Mutating a minibinder against a class I SAM-dependent methyltransferase

The target was a class I SAM-dependent methyltransferase from Bacillota: MNLAKRILDVCCGSKLFWFQKHHPDVVYMDIRQEHGDIHGKHVHVDPDVIGDFRNIPYDDGRFDMVVFGPPHLRWAGPNSIMKAQYGQLSETWSQDIAQGFKECMRVLKSGGFLIFKWNECQIRVNEVLKLMDTTPLFGNRRGDTHWLVFTKKECQNEEIS

The starting design was a minibinder of 72 residues: MSPYERALEMFVRQLLLLIRLEREGAPSGALRRQARRLVQAVAEGPPSPELFAKMRRFERRLEEELRRARAQ

Backbone model:
């Protein structure tokens, strides 16, 4: 039986970090699908759904949790290996990230949680946070990598106040 | 692993258990409210050993409720 999955990972990449790969409750999305060896590195991006985080192909309020770990590199040298492995942000990165955050919040249920991953080696996390219309609930930093947790306010509470 | 990374991992596991419990048709409203209160406690400061103990007890309760729902 194909039960509706309640968690979305919108830029899943190779699914390496916090979550078990192929978790039965997670939809894995990425704009790319890539397999192969690139200069001795094995690249596996094999999403369940090929999609663009700027226009997520799901209805409003579909998920209990959304993981948003977009590409964090604006500049890659002429060596395409880094671009192939992790993707690269375009010149419109600030607009793209802002739209992606908006789309993640749209598909997230009222009272749901968004987990944002960001590596600030090239673009500081504070510059990215300026693109968002809410502040994180809490977060963690390990080296340049941040995990920030956001919540979506419950609409009923908003109507009361 | 930092306390916040550990708390996040536990929260994800708890949410997954809640989703599975709801798929079995069991009531979940009070349990979801408890999960939100635990996450809010994480947000209010570094998680203490006492908070982790509460989170582990809650996870065990969710697992027990899921076993009961599946045995029906």
């Amino acid at each position: 039986m194909n039960l509706a999955k309640r968690i979305l990972d919108v830029c899943c990449g190779s699914k390496l970090f916090w979550f078990q790969k192929h978790h039965p409750d997670v939809v894995y999305m990425d704009i790319r699908q890539e397999h192969g060896d690139i200069h001795g590195k094995h690249v596996h991006v094999d999403p369940d759904v090929i999609g663009d985080f700027r226009n997520i192909p799901y209805d409003d309020g579909r998920f209990d949790m959304v993981v948003f770990g977009p590409p964090h590199l604006r500049w890659a040298g002429p060596n395409s290996i880094m671009k192939a492995q992790y993707g690269q942000l375009s010149e419109t990165w600030s607009q793209d990230i802002a739209q992606g955050f908006k789309e993640c919040m749209r598909v997230l249920k009222s009272g749901g949680f968004l987990i944002f991953k960001w590596n600030e080696c090239q673009i500081r996390v504070n510059e990215v946070l300026k693109l968002m219309d809410t502040t994180p609930l809490f977060g963690n930093r390990r080296g340049d990598t941040h995990w920030l947790v956001f919540t979506k306010k419950e609409c009923q509470n908003e109507e009361i106040s | 692993m930092s306390p916040y990374e550990r708390a996040l991992e536990m929260f994800v596991r708890q949410l997954l258990l809640l989703i599975r419990l709801e798929r079995e048709g069991a009531p979940s409203g009070a349990l979801r409210r408890q999960a939100r209160r635990l996450v809010q406690a994480v947000a209010e400061g570094p998680p203490s050993p006492e908070l982790f103990a509460k989170m582990r007890r809650f996870e065990r309760r969710l697992e027990e409720e899921l076993r009961r729902a599946r045995a029906q």

The site on the target centred on strands bearing the hydrophobic residues Ile7, Met65, Phe113, Ile115, Leu137, Phe138, Trp147 and Val149, along with the polar Asn140 and Arg142. Its loops contributed Arg6, His23, Asp25, Asp64 and Lys109. The binder met this surface mainly with its first and second helices. All structures and binding effects described here were computed, and confirming them would take experiments. Each trial was built on the best design so far and compared with it.

Trial 1 made F11M in the binder's first helix, and the modelled interface improved. Phenylalanine had rested against the target's Phe113, whereas methionine reached Phe138. A slimmer, flexible hydrophobic chain may have fitted more easily among these rings, although the binder's Tyr4 and Ala43 lost contact with the target's Asn140 and Phe138, respectively. F11M was carried forward.

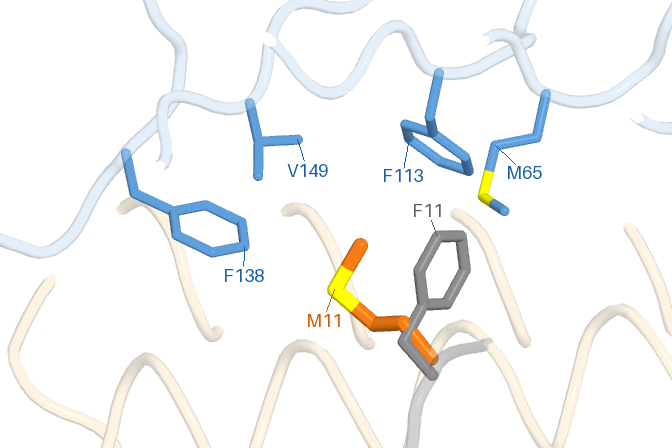
F11M is shown with the old side chain in gray, the new one in orange, and the target's Met65, Phe113, Phe138 and Val149 in blue. Throughout, dashed lines are the polar contacts of just the one model drawn; the discussion ignores those that don't recur across predictions.

Trial 2, R32A in the second helix, was predicted to impair binding severely. Arginine had formed a salt bridge with the target's Asp64, and the alanine variant could not be placed reliably on the target. That attraction probably outweighed any repulsion from the target's nearby Lys109. Arginine stayed.

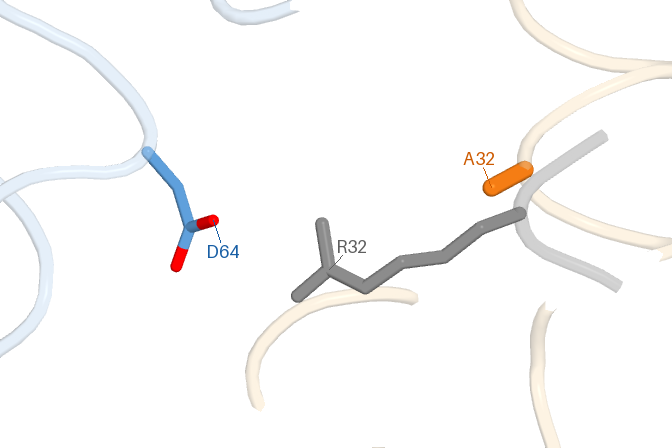
R32A is shown beside the target's Asp64.

With V39A in trial 3, the modelled interface deteriorated. Valine on the second helix had leaned on the target's Phe113, while alanine only grazed Leu137. The binder's Leu8 gained contact with the target's Val149, but this apparently did not repay the lost hydrophobic packing, and the mutation was dropped.

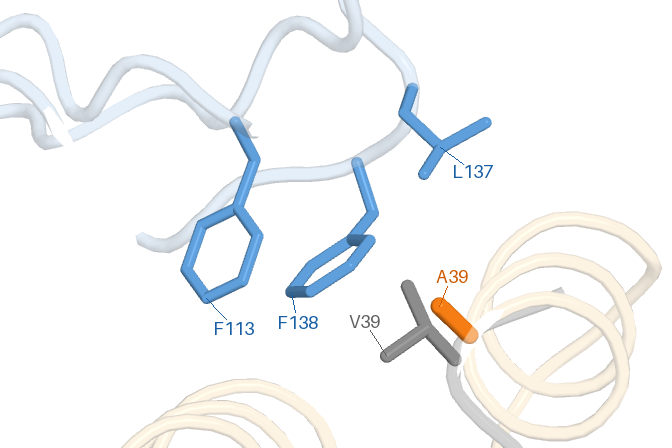
V39A appears with the target's Phe113, Leu137 and Phe138.

Trial 4 combined Y4E and V42A, a pair predicted to be very harmful. The binder's Tyr4 and Val42 had approached the target's Phe138 from the first and second helices, and no dependable binding pose emerged without them. Uncovering that ring was a plausible cause, though the trial could not divide the blame. Neither mutation was kept.

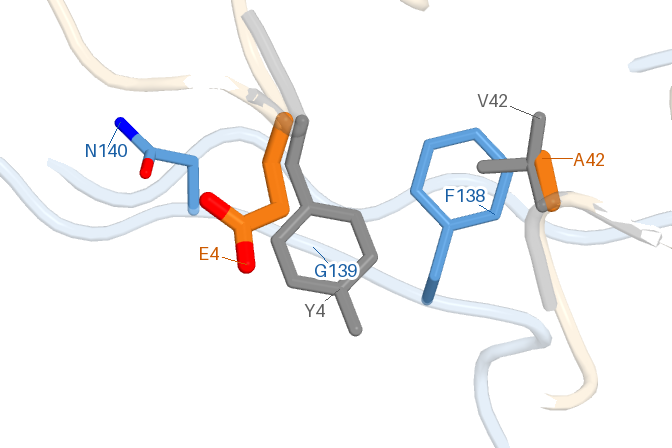
Y4E and V42A are laid onto the earlier design's pose near the target's Phe138, Gly139 and Asn140.

S2T, in trial 5, was predicted to be harmless but brought no clear benefit. In the loop before the binder's first helix, threonine preserved serine's hydrogen bond to the target's Asn140, consistent with their shared hydroxyl group. Its added packing against that residue seemed to matter little, so serine remained.

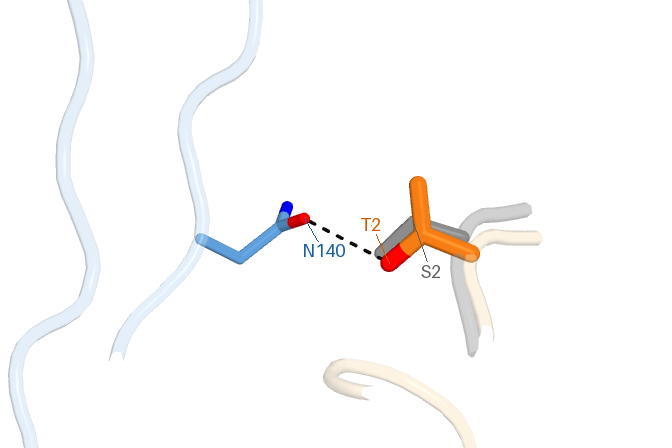
S2T is shown next to the target's Asn140.

Trial 6 introduced Y4M, and the modelled interface deteriorated sharply. Tyrosine had lain against the target's Phe138, but with methionine the binder's placement became uncertain. Hydrophobicity alone seemed insufficient here, perhaps because a flexible chain lacks the broad, rigid face of a ring. The mutation was discarded.

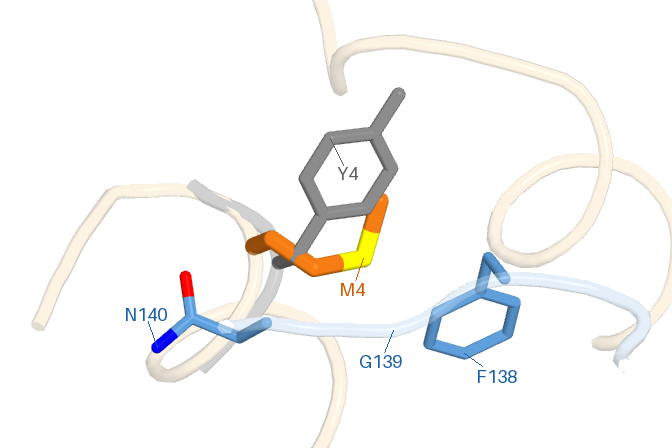
Y4M is overlaid on the earlier design's pose with the target's Phe138, Gly139 and Asn140.

In trial 7, R20N and R36K together were predicted to impair binding greatly. The binder's Arg20, on the first helix, had formed a salt bridge with the target's Asp25, and Arg36, on the second, had done so with Glu154. Asparagine removed a charge, while lysine kept one with a different shape and reach. Either could have contributed to the lack of a credible pose, and both were dropped.

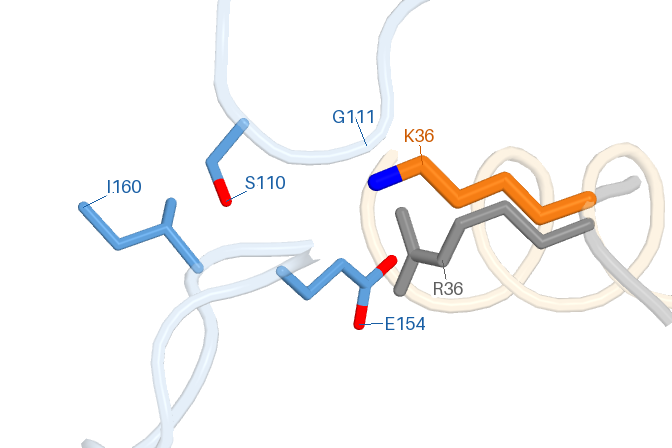
R36K appears with the target's Ser110, Gly111, Glu154 and Ile160.

Trial 8 tried I19K in the first helix, which was predicted to be highly harmful. Isoleucine had nestled against the target's Arg6, and the lysine variant had no reliable docked arrangement. Placing a positive charge beside that arginine probably replaced useful packing with repulsion. Isoleucine was retained.

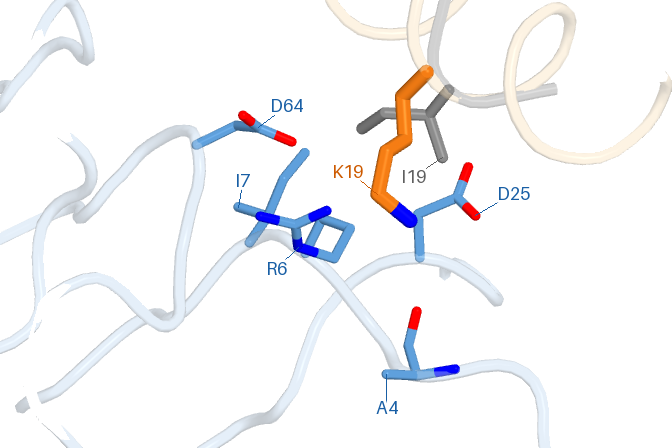
I19K is laid onto the earlier design's pose among the target's Ala4, Arg6, Ile7, Asp25 and Asp64.

Y4A followed in trial 9, and the modelled interface deteriorated badly. Alanine offered only a methyl group where tyrosine had met the target's Phe138, and the pose was left in doubt. This rejected mutation, together with Y4M, suggested that the position needed a large aromatic side chain.

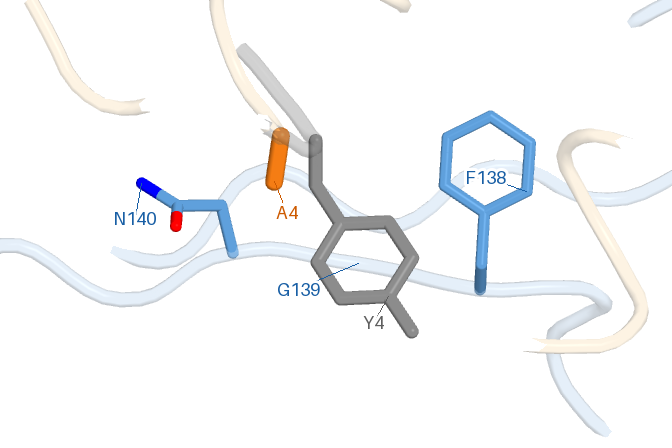
Y4A is superimposed on the earlier design's pose beside the target's Phe138, Gly139 and Asn140.

Trial 10, L15V in the first helix, was predicted to improve binding. Leucine had touched the target's Asp64 and Met65, while valine touched Met65 and Phe113, a more uniformly nonpolar setting. The binder's Leu8 also reached the target's Trp147, and its Met11 exchanged the target's Phe138 for Ile115 and Val149. The shorter side chain may have let the helix settle better onto the strands. L15V joined F11M in the best design so far.

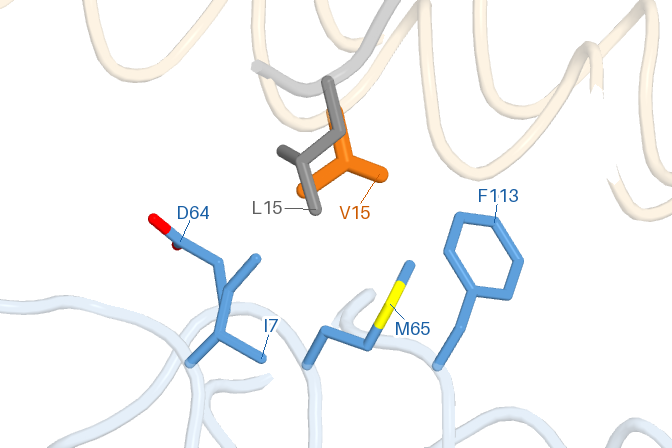
L15V is shown with the target's Ile7, Asp64, Met65 and Phe113.

Trial 11 paired M11W with Q40K, and the modelled interface deteriorated greatly. The binder's Met11 had by now been sitting among the target's Phe113, Ile115 and Val149, while Gln40 on the second helix only brushed the target's Leu137 and Thr151. No trustworthy pose resulted, and the pair was set aside. Crowding by tryptophan was plausible, but this trial did not isolate it.

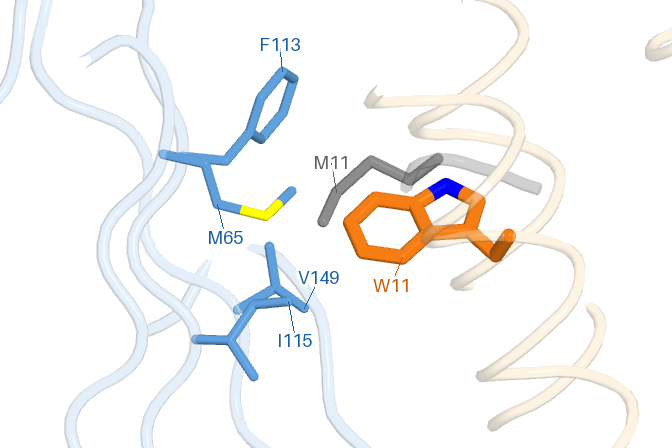
M11W appears among the target's Met65, Phe113, Ile115 and Val149.

R20I, in trial 12, was predicted to be harmful. Arginine's salt bridge with the target's Asp25 gave way to a marginal contact from isoleucine. A nonpolar side chain cannot pair with a carboxylate, which probably explained the cost. Arginine was kept.

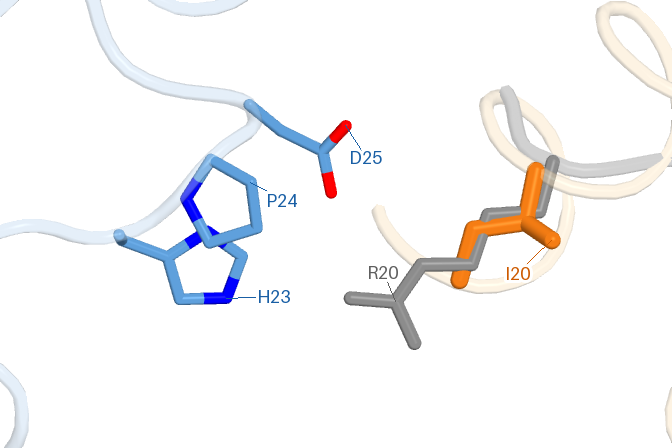
R20I is shown near the target's His23, Pro24 and Asp25.

Trial 13 brought in R36Y and V42Y, which were predicted to impair binding severely. The binder's Arg36 had contacted the target's Gly111 and paired with Glu154, and its Val42 had rested on the target's Phe138. The variant could not be positioned with any certainty and was dropped. Either tyrosine might have been too bulky for this face of the second helix.

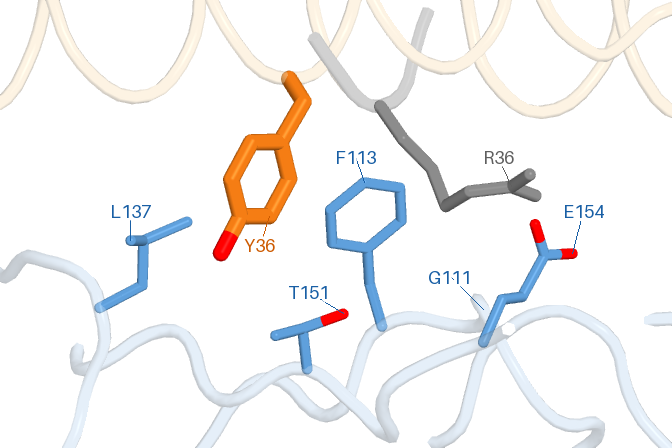
R36Y appears with the target's Gly111, Phe113, Leu137, Thr151 and Glu154.

With M11I and A43T in trial 14, the modelled interface deteriorated steeply. Methionine had met the target's Phe113, Ile115 and Val149, and alanine on the second helix had sat against Leu137. Both replacements branch close to the backbone and may have fitted poorly, but there was no reliable pose in which to check this. Neither was retained.

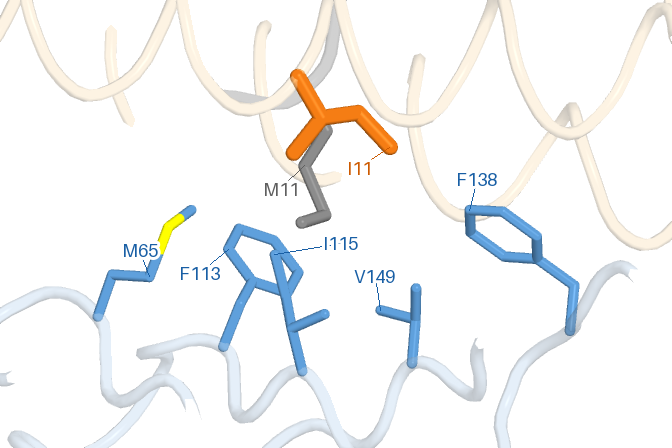
M11I is shown among the target's Met65, Phe113, Ile115, Phe138 and Val149.

Trial 15, L16N with A43K, was predicted to be very harmful. Leu16 on the binder's first helix had lain across the target's Ile7, His23 and Asp25. Asparagine made that contact residue polar, while lysine put a long, charged chain where alanine had met the target's Leu137. Either loss of nonpolar character could have explained why no convincing complex emerged, and both mutations were discarded.

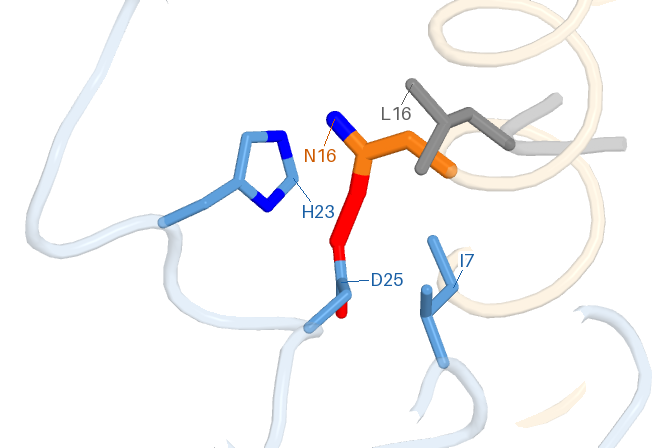
L16N is shown beside the target's Ile7, His23 and Asp25.

Trial 16 reversed a first-helix charge with E22R, and the modelled interface deteriorated sharply. Glutamate had formed a salt bridge with the target's Arg6 while lying near Asp64. Arginine paired with Asp64 instead, but came close to the target's Arg6 and Lys109. Those positive neighbours probably cost more than the new bridge returned, and glutamate stayed.

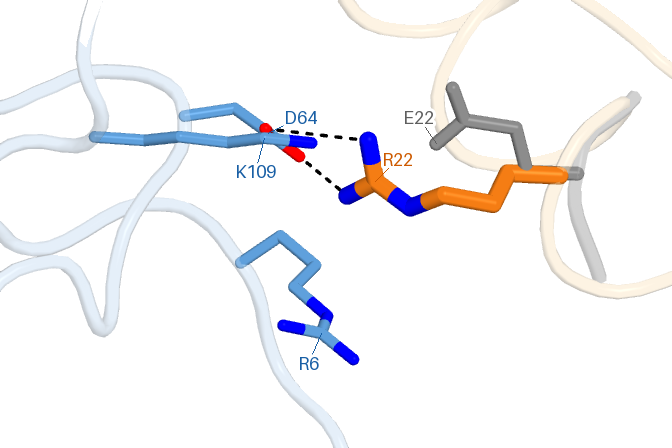
E22R appears with the target's Arg6, Asp64 and Lys109.

In trial 17, M11W alone was predicted to impair binding greatly. Tryptophan kept methionine's contacts with the target's Phe113, Ile115 and Val149 and added Met65, so its own contacts did not explain the result. Elsewhere, the binder's Val39 gained the target's Phe138, but its Leu8 and Arg36 lost the target's Trp147 and Glu154, respectively. The large ring may have disturbed how the helices were seated. It was rejected, having done predicted harm even without Q40K.

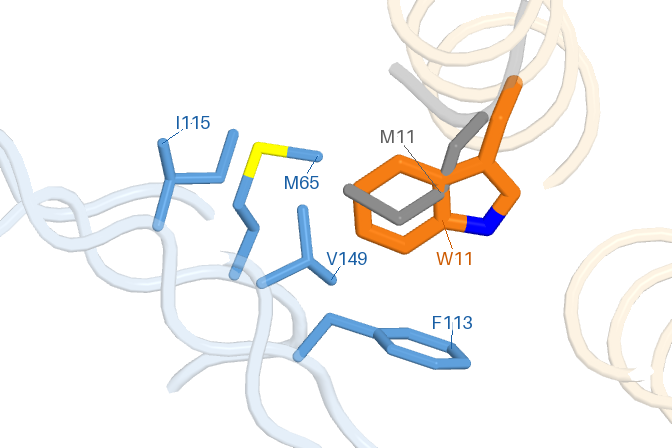
M11W is shown against the target's Met65, Phe113, Ile115 and Val149.

Trial 18 combined L16F and R36H, and the pair was predicted to be helpful. Phenylalanine kept leucine's contacts with the target's Ile7, His23 and Asp25, perhaps covering them more fully. Histidine stayed against the target's Gly111 and gained Phe113, giving up arginine's salt bridge with Glu154. That bridge thus appeared dispensable here, though neither mutation could be credited separately. Both were carried forward.

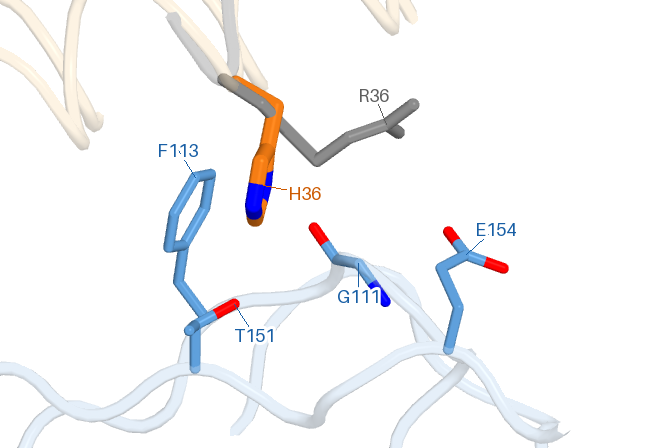
R36H appears beside the target's Gly111, Phe113, Thr151 and Glu154.

The best design overall carried F11M, L15V, L16F and R36H, and its confidently modelled interface was greatly improved over the start: MSPYERALEMMVRQVFLLIRLEREGAPSGALRRQAHRLVQAVAEGPPSPELFAKMRRFERRLEEELRRARAQ

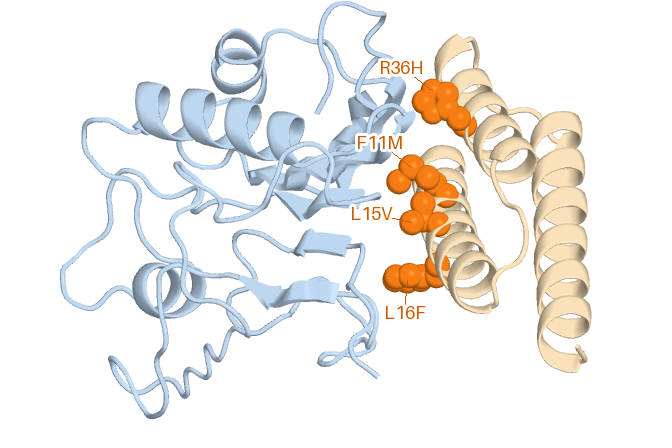
The whole final complex is shown with the target in pale blue, the binder in pale orange and the side chains that differ from the start as orange spheres.

For this target, the predictions favored a hydrophobic binder face with carefully sized side chains. At its centre, flexible Met11 lay on the target's Phe113, Ile115 and Val149, and compact Val15 on Met65, with the binder's Leu8 and Val12 alongside. The binder's aromatic Tyr4 and small Val42 covered the target's Phe138, while its Val39 and Ala43 met the target's Phe113 and Leu137. Rings at binder positions 16 and 36, phenylalanine and histidine, were favored as a pair.

Around that face, the predictions favored charges matched to the target's loops: arginine at binder position 32 for the target's Asp64, arginine at 20 for Asp25, and nonpolar Ile19 and acidic Glu22 near the target's Arg6. They argued against positive charge at binder positions 19 and 22, bulky rings at 11, losing the ring at 4, trimming the valine at 39, and making the salt-bridging positions 20 and 32 nonpolar.